The target was the antitoxin VbhA domain-containing protein from Corynebacterium auriscanis.

Target sequence: MLTDREVYRWLDGRIPASVDRTSALNDLDADEDEEAVMSLVAEAFEEGELSLEIVETLKREYPESGYPLESIEWYERQIIENSFEK

Starting nanobody, numbered sequentially along the chain: QVQLQESGGGLVQAGGSLRLSCAAAGRDADDYFIGWFRQAPGKEREFVGTMGPDPSFTYYADSVKGRFIISRDNAKNTVYLQMNSLKPEDTAVYYCAAALLPYIYASGYDYWGQGTQVTVSS

This is the structural model for those sequences.
């Protein structure tokens, strides 16, 4: 399993540079690496750049019940629901 | 823009209970996650719990899990924090806050109430 910092680097490489990293970088500077991951997830989701493929990887890296898995699962449900509203 | 106002704070004896209210106003207020945070004197602001829109995502900090219950009445645009088995270490100013996403960090919340004081005496 990857560390939170390693998950961040992986995610950063999959999300377009146009997604705002300001909050996530502030979190990294404070050594709050899990918060940084979830800040970038949130920004990617807001801009339509969070794919189900990314979500699947995040669930594998955060498999234990509670936070952040429950938030990741909430994002998953939103992505799926939005695809059905066509 | 969402406006939030806490109420229901006060003085209570240890082991007692208290219910806080967070009245929300503004467009689409029922689309927001409503989180509760608290800040004791000389300490950093601490996450207490959050509840999502209907149907709900609900998550609690370990320090309050099993003792505090968040509930939501969308008809009244109000979120409640039922605090049971209160301890002196629960003494703090309690804030409600609103975000569009399921954050547990204060930095993720866009709108904040002014706070209500809860004091738990031994």
């Amino acid at each position: 399993m990857l560390t939170d910092r390693e998950v961040y680097r992986w995610l950063d490489g999959r999300i377009p540079a146009s997604v705002d990293r300001t909050s996530a970088l502030n979190d990294l500077d404070a050594d709050e690496d899990e918060e940084a991951v979830m800040s970038l997830v949130a920004e990617a989701f807001e801009e339509g750049e969070l794919s189900l493929e990314i979500v699947e990887t995040l669930k594998r890296e955060y498999p234990e019940s509670g936070y952040p898995l429950e938030s990741i699962e909430w994002y998953e449900r939103q992505i799926i629901e939005n695809s059905f509203e066509k | 823009q969402v406006q939030l106002q806490e109420s229901g704070g006060g003085l209570v004896q240890a082991g007692g209970s208290l219910r806080l209210s967070c009245a929300a106003a503004g467009r689409d207020a029922d689309d927001y996650f409503i989180g509760w945070f608290r800040q004791a004197p000389g300490k950093e602001r601490e996450f207490v719990g959050t509840m999502g829109p209907d149907p709900s995502f609900t998550y609690y900090a370990d320090s309050v899990k099993g003792r505090f219950i968040i509930s939501r009445d969308n008809a009244k645009n109000t979120v409640y924090l039922q605090m049971n088995s209160l301890k002196p270490e629960d003494t703090a100013v309690y804030y409600c806050a609103a975000a569009l996403l399921p954050y547990i960090y204060a930095s993720g919340y866009d709108y904040w109430g002014q706070g209500t004081q809860v004091t738990v005496s031994s």

All structures and binding effects described here came from computation rather than measurement.

Following p.Phe33Asp, the complex was predicted to be far less stable. Phe33, in CDR1, had rested against the target's Trp74, and with aspartate there the binder could not be placed reliably. A short, charged side chain probably made a poor partner for the indole. The starting design remained the current lead.

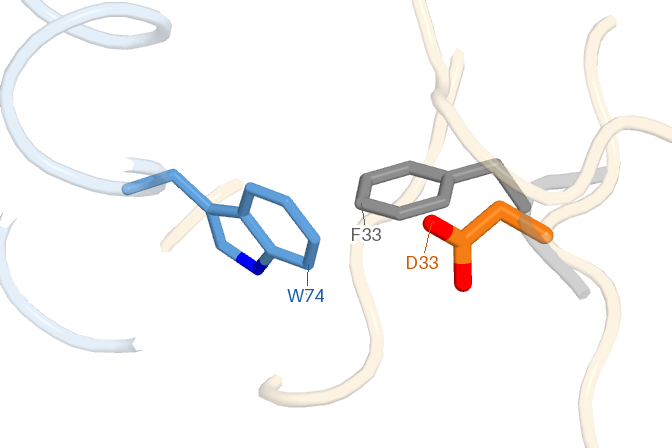
The p.Phe33Asp variant overlaid on the earlier pose beside target Trp74, with the old side chain gray, the new one orange and target residues blue. Here and below, any dashes link polar atoms that lie close in one sampled model; the text goes by what most predictions agree on, which may be fewer bonds.

The p.Leu101Phe change helped predicted binding. Leu101, in CDR3, had sat among target Ala42, Phe45, Glu46, Trp74 and Tyr75. Phenylalanine kept all but Trp74, while binder Tyr103 lost touch with target Ala42. The larger ring presumably filled this mostly hydrophobic site between helices well enough to outweigh those losses. This variant became the current lead.

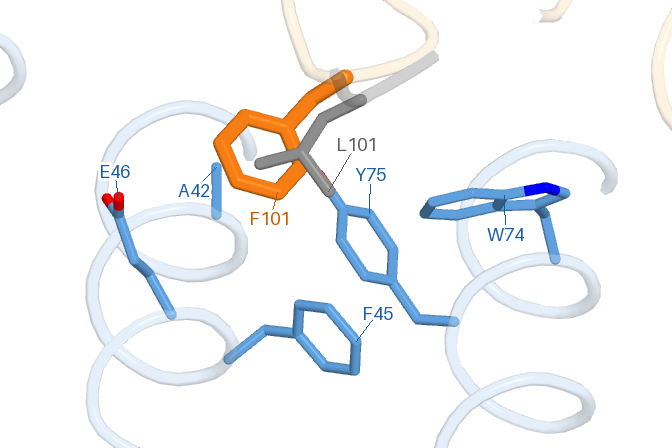
The p.Leu101Phe substitution among target Ala42, Phe45, Glu46, Trp74 and Tyr75.

With p.Leu100Lys, the binder was predicted to bind about as tightly as the current lead. Neither side chain made a persistent target contact from this CDR3 position, which may explain why the added charge mattered little. Leucine was kept.

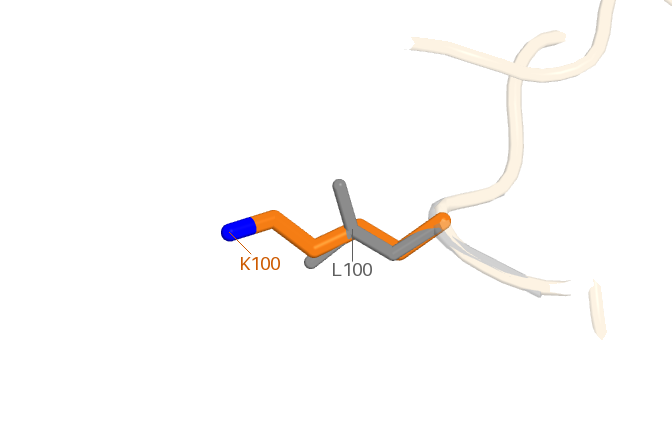
The p.Leu100Lys substitution, with no target residue near enough to draw.

For p.Phe33Ser + p.Ser56Ile + p.Tyr59Gln + p.Ile104Val, the computed result was a large loss in binding. In the current lead, Phe33 met target Trp74, Ser56 grazed target Arg77, and Ile104 leaned on target Tyr67. Binder Tyr59 lay across target Gly66, Tyr67 and Glu70, hydrogen bonding to the Tyr67 backbone. The variant had no dependable binding mode and was dropped. Lost nonpolar surface was a plausible cause, though no single substitution could be blamed.

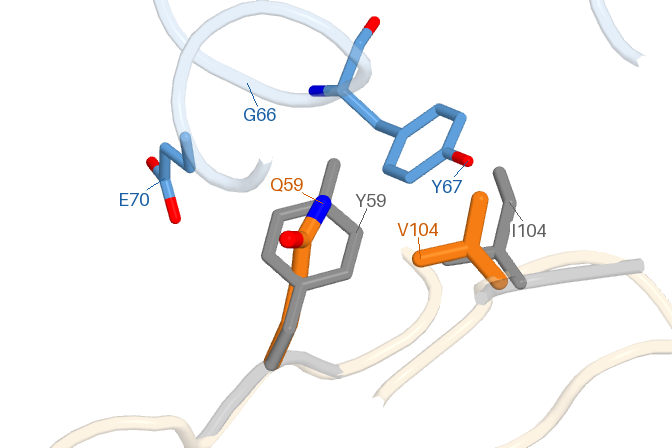
The p.Tyr59Gln + p.Ile104Val substitutions overlaid on the earlier pose, near target Gly66, Tyr67 and Glu70.

For p.Tyr105Ile, binding was expected to fall sharply. Tyr105, in CDR3, had hydrogen bonded to target Glu34 and lain against target Glu35 and Tyr67. Isoleucine offers neither a hydroxyl nor a flat ring, which may be why no convincing complex emerged. Tyrosine stayed.

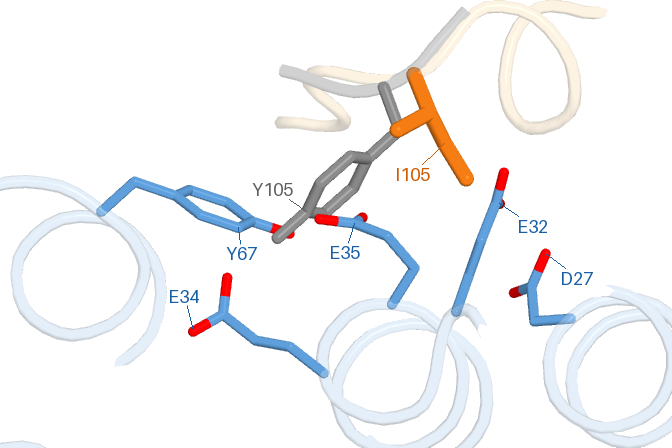
The p.Tyr105Ile substitution near target Glu34, Glu35 and Tyr67.

Looking at p.Tyr59Leu, the modelled binding verdict was neutral. Leucine preserved the CDR2 packing against target Gly66, Tyr67 and Glu70 but gave up the hydrogen bond to the Tyr67 backbone, suggesting that this bond was dispensable. The current lead was unchanged.

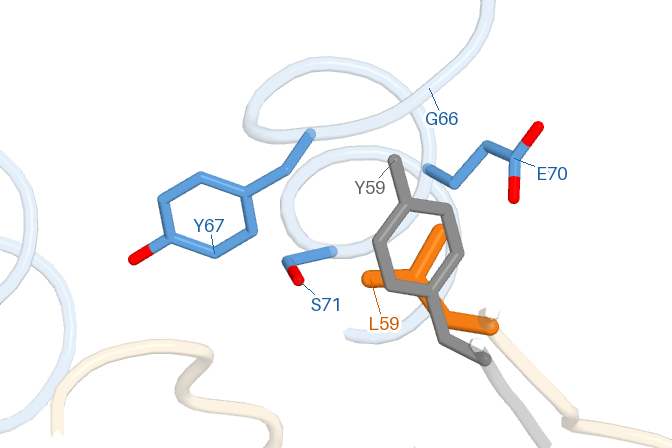
The p.Tyr59Leu substitution beside target Gly66, Tyr67, Glu70 and Ser71.

Following p.Ser56Arg, the predicted complex was about equally stable. Where the CDR2 serine had only brushed target Arg77, arginine formed a salt bridge with target Glu81. Peripheral ion pairs often barely repay the cost of shedding water and ordering a long side chain, and that may have applied here. The substitution was not carried forward.

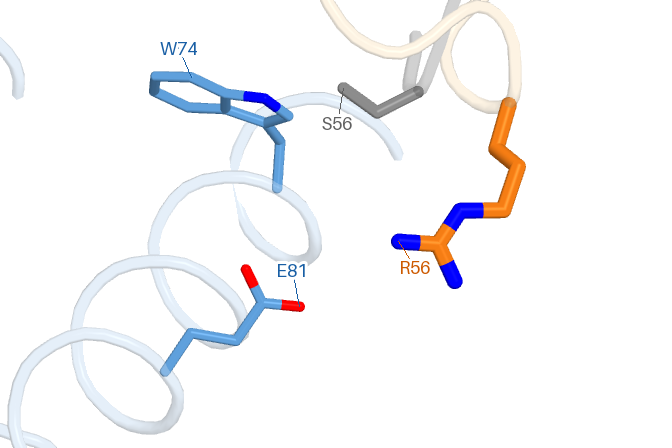
The p.Ser56Arg substitution with target Trp74 and Glu81.

The combination p.Thr58Ile + p.Tyr59Leu + p.Leu100Lys + p.Ile104Trp helped predicted binding. Binder Ile104 had touched only target Tyr67, whereas tryptophan also reached Glu34, Met38 and Pro68. Binder Lys100 now paired with target Glu46, Leu59 kept its packing, and Ile58 just reached target Glu70. Elsewhere, binder Phe47 met target Tyr67 and binder Tyr103 regained target Ala42. Binder Tyr105 traded its contacts with target Glu34 and Tyr67 for a hydrogen bond to the Glu35 backbone.

The broad indole was a tempting explanation, since the substitutions at 59 and 100 had been neutral alone, but this step did not isolate it. All four entered the current lead.

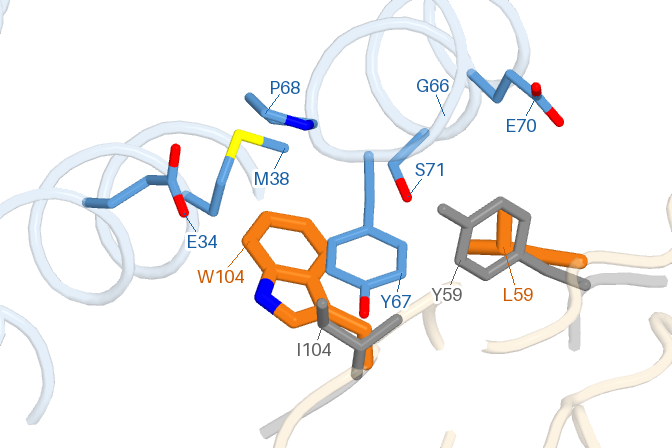
The p.Tyr59Leu + p.Ile104Trp substitutions near target Glu34, Met38, Tyr67, Pro68 and Glu70.

With p.Phe101Lys + p.Pro102Leu, the binder was predicted to bind far less tightly. Phe101 had occupied the hydrophobic site, by now touching target Trp74 as well. Pro102 had nestled against target Ser71, Trp74 and Tyr75, its backbone hydrogen bonded to Ser71. The variant could not be positioned with confidence and was discarded. A charge among aromatic rings, a loosened CDR3, or both could have been responsible.

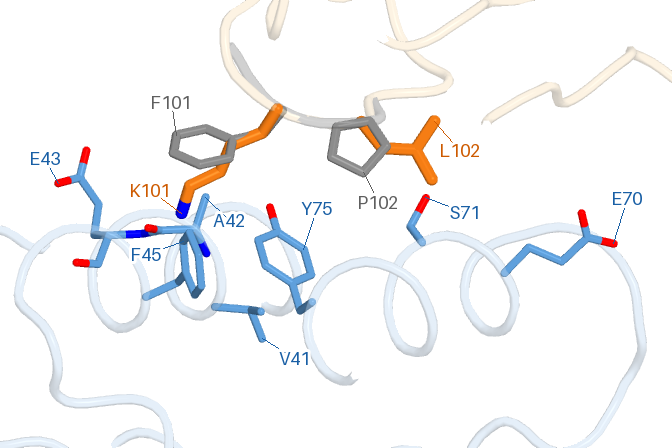
The p.Phe101Lys + p.Pro102Leu variant overlaid on the earlier pose, near target Ala42, Phe45, Ser71 and Tyr75.

For p.Tyr105Glu, the computed result was a large loss relative to the current lead. The tyrosine had lain against target Glu35 and Met38, hydrogen bonding to Ser39 and the Glu35 backbone. Glutamate left the binding mode unresolved, probably because it removed the ring and brought negative charge to an acidic surface. It was not kept.

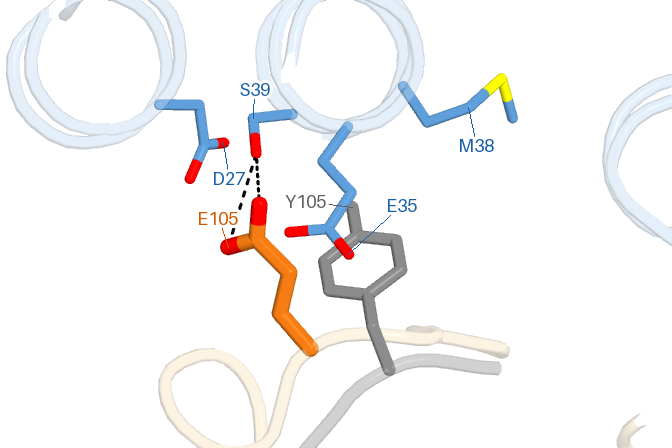
The p.Tyr105Glu substitution near target Asp27, Glu35, Met38 and Ser39.

For p.Lys100Arg + p.Phe101Gly + p.Trp104Ile + p.Tyr105Arg, binding was expected to fall steeply. This step stripped CDR3 of rings that had covered target Met38, Phe45, Tyr67 and Tyr75, and no reliable complex resulted. Arginine can suit an acidic target, but it apparently could not make up for that packing, and glycine may also have slackened the loop. The current lead stood.

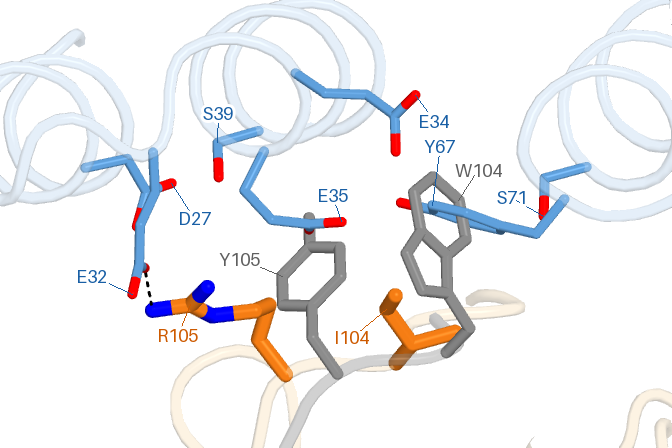
The p.Trp104Ile + p.Tyr105Arg substitutions near target Glu34, Glu35, Ser39 and Tyr67.

Looking at p.Phe33Gly + p.Phe57Trp + p.Tyr105Arg + p.Ser107Thr, the predicted verdict was strongly unfavorable. Binder Phe33 and Phe57 had both contacted target Trp74, with Phe57 also covering Glu70 and Ser71, while binder Ser107 had skimmed target Asp27 and Glu35. The variant's placement was uncertain, and it was set aside. Losing Phe33 and Tyr105 fitted the earlier setbacks, although the individual effects could not be separated.

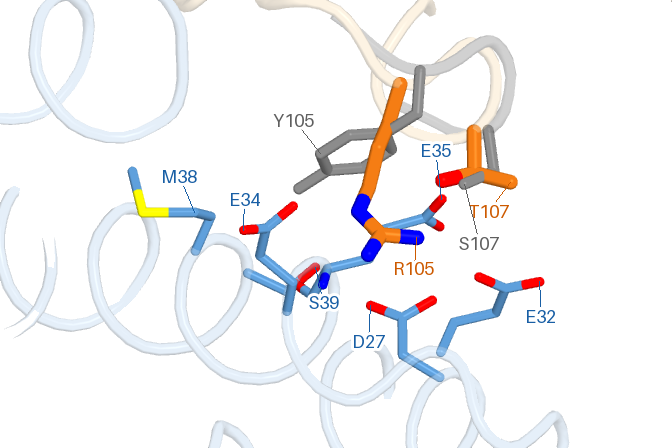
The p.Tyr105Arg + p.Ser107Thr substitutions overlaid on the earlier pose, near target Asp27, Glu32, Glu35 and Met38.

Following p.Leu59Tyr, the modelled complex was less stable. The restored tyrosine touched target Gly66 and Glu70 but not Tyr67. Binder Trp104 exchanged target Glu34 and Met38 for Gly66, and target Tyr67 lost binder Phe47 while gaining binder Tyr105. Tyrosine and leucine had been interchangeable earlier, so the bigger ring perhaps now competed with Trp104 for room around this target loop. Leucine stayed.

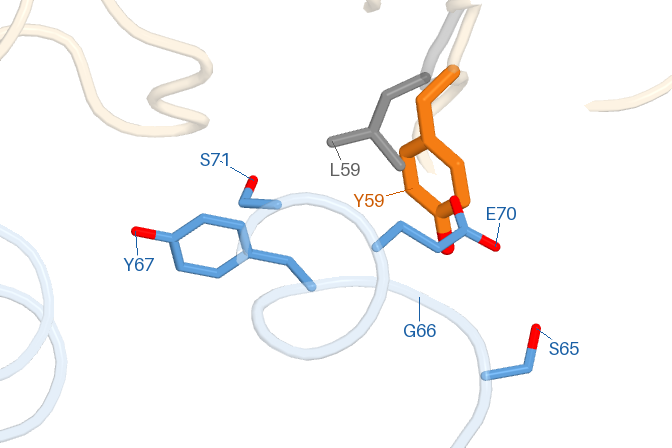
The p.Leu59Tyr substitution beside target Gly66, Tyr67 and Glu70.

The p.Phe101Val change hurt predicted binding badly. Valine still touched target Phe45, Trp74 and Tyr75 but no longer reached Ala42 or Glu46. Binder Lys100 lost its salt bridge, and binder Pro102 and Phe47 parted from target Tyr75 and Tyr67, respectively. The site seemed to need bulk as well as hydrophobicity, and phenylalanine was retained.

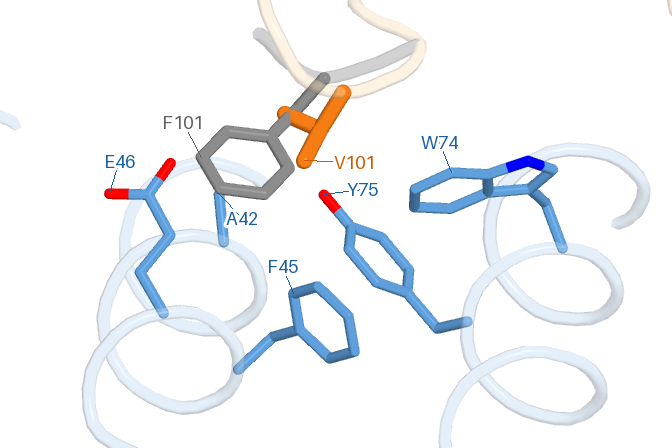
The p.Phe101Val substitution among target Ala42, Phe45, Glu46, Trp74 and Tyr75.

With p.Tyr103Phe, the binder was predicted to bind more tightly. Both rings rested on target Ala42, so the contacts did not explain the gain. Possibly the hydroxyl had been partly buried without a partner. This CDR3 substitution joined the current lead.

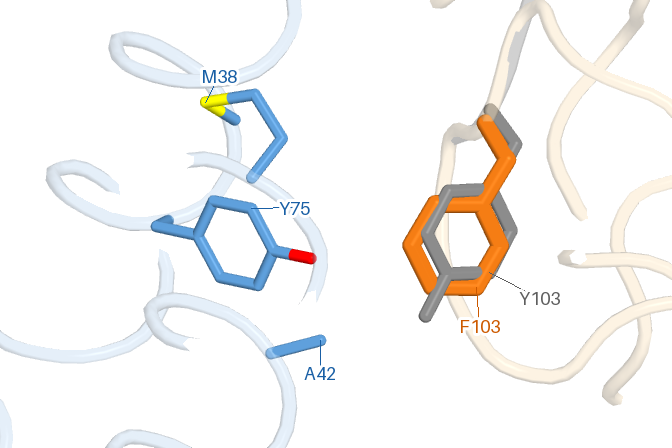
The p.Tyr103Phe substitution near target Met38, Ala42 and Tyr75.

For p.Leu59Ala + p.Gly108Ser, the computed result was a gain over the current lead. In CDR3, Ser108 packed against and hydrogen bonded to target Glu35, where glycine had made no lasting contact. Ala59 kept only a glancing contact with target Glu70. Binder Phe103 spread onto target Met38 and Ser39, and binder Trp104 swapped target Glu34 for Gly66, while binder Phe47 and Phe57 lost target Tyr67 and Ser71, respectively. The new hydrogen bond, extra room for CDR3, or both may have helped, and both substitutions were kept.

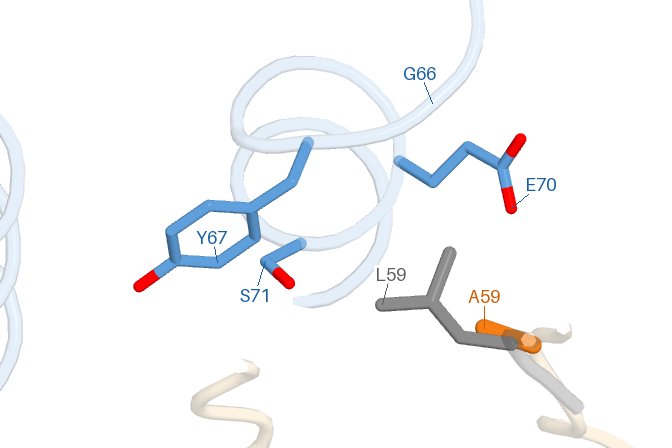
The p.Leu59Ala substitution beside target Gly66, Tyr67, Glu70 and Ser71.

That variant was the best overall, with a confidently modelled interface and far better predicted binding than the start. It carried p.Thr58Ile + p.Tyr59Ala + p.Leu100Lys + p.Leu101Phe + p.Tyr103Phe + p.Ile104Trp + p.Gly108Ser.

Final sequence: QVQLQESGGGLVQAGGSLRLSCAAAGRDADDYFIGWFRQAPGKEREFVGTMGPDPSFIAYADSVKGRFIISRDNAKNTVYLQMNSLKPEDTAVYYCAAAKFPFWYASSYDYWGQGTQVTVSS

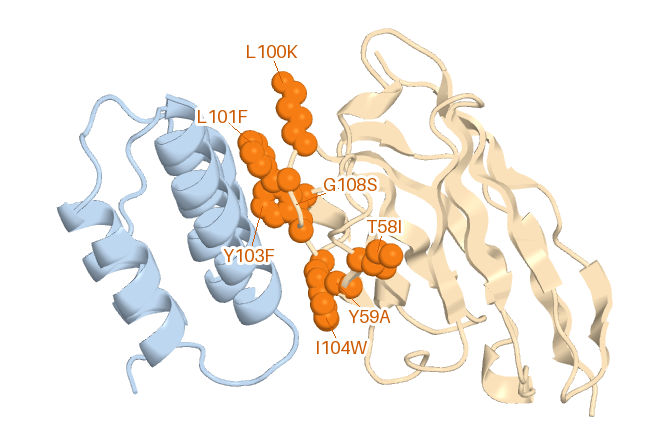
The whole final complex, with the target pale blue, the binder pale orange and side chains that differ from the start as orange spheres.

The predictions favored an interface carried by an aromatic CDR3. At binder position 101, facing target Ala42, Phe45, Trp74 and Tyr75, phenylalanine beat leucine and far surpassed valine. Neighboring Pro102 supplied packing and a backbone hydrogen bond, though it was never changed alone. Phenylalanine was preferred to tyrosine at 103, and tryptophan at 104, against target Gly66 and Tyr67, belonged to a favored combination. Outside CDR3, binder Phe33 and Phe57 covered target Trp74.

At the target's acidic Glu32, Glu34 and Glu35, the favored design presented neutral hydrogen bond donors, namely Ser107, Tyr105 and Ser108. Once binder Trp104 was present, designs with something smaller than tyrosine at 59 fared better. Adding positive charge alone at binder positions 56 or 100 brought no predicted benefit. The predictions weighed most heavily against acids at binder positions 33 or 105, a small side chain at 101, and any variant lacking the ring of Phe33 or Tyr105.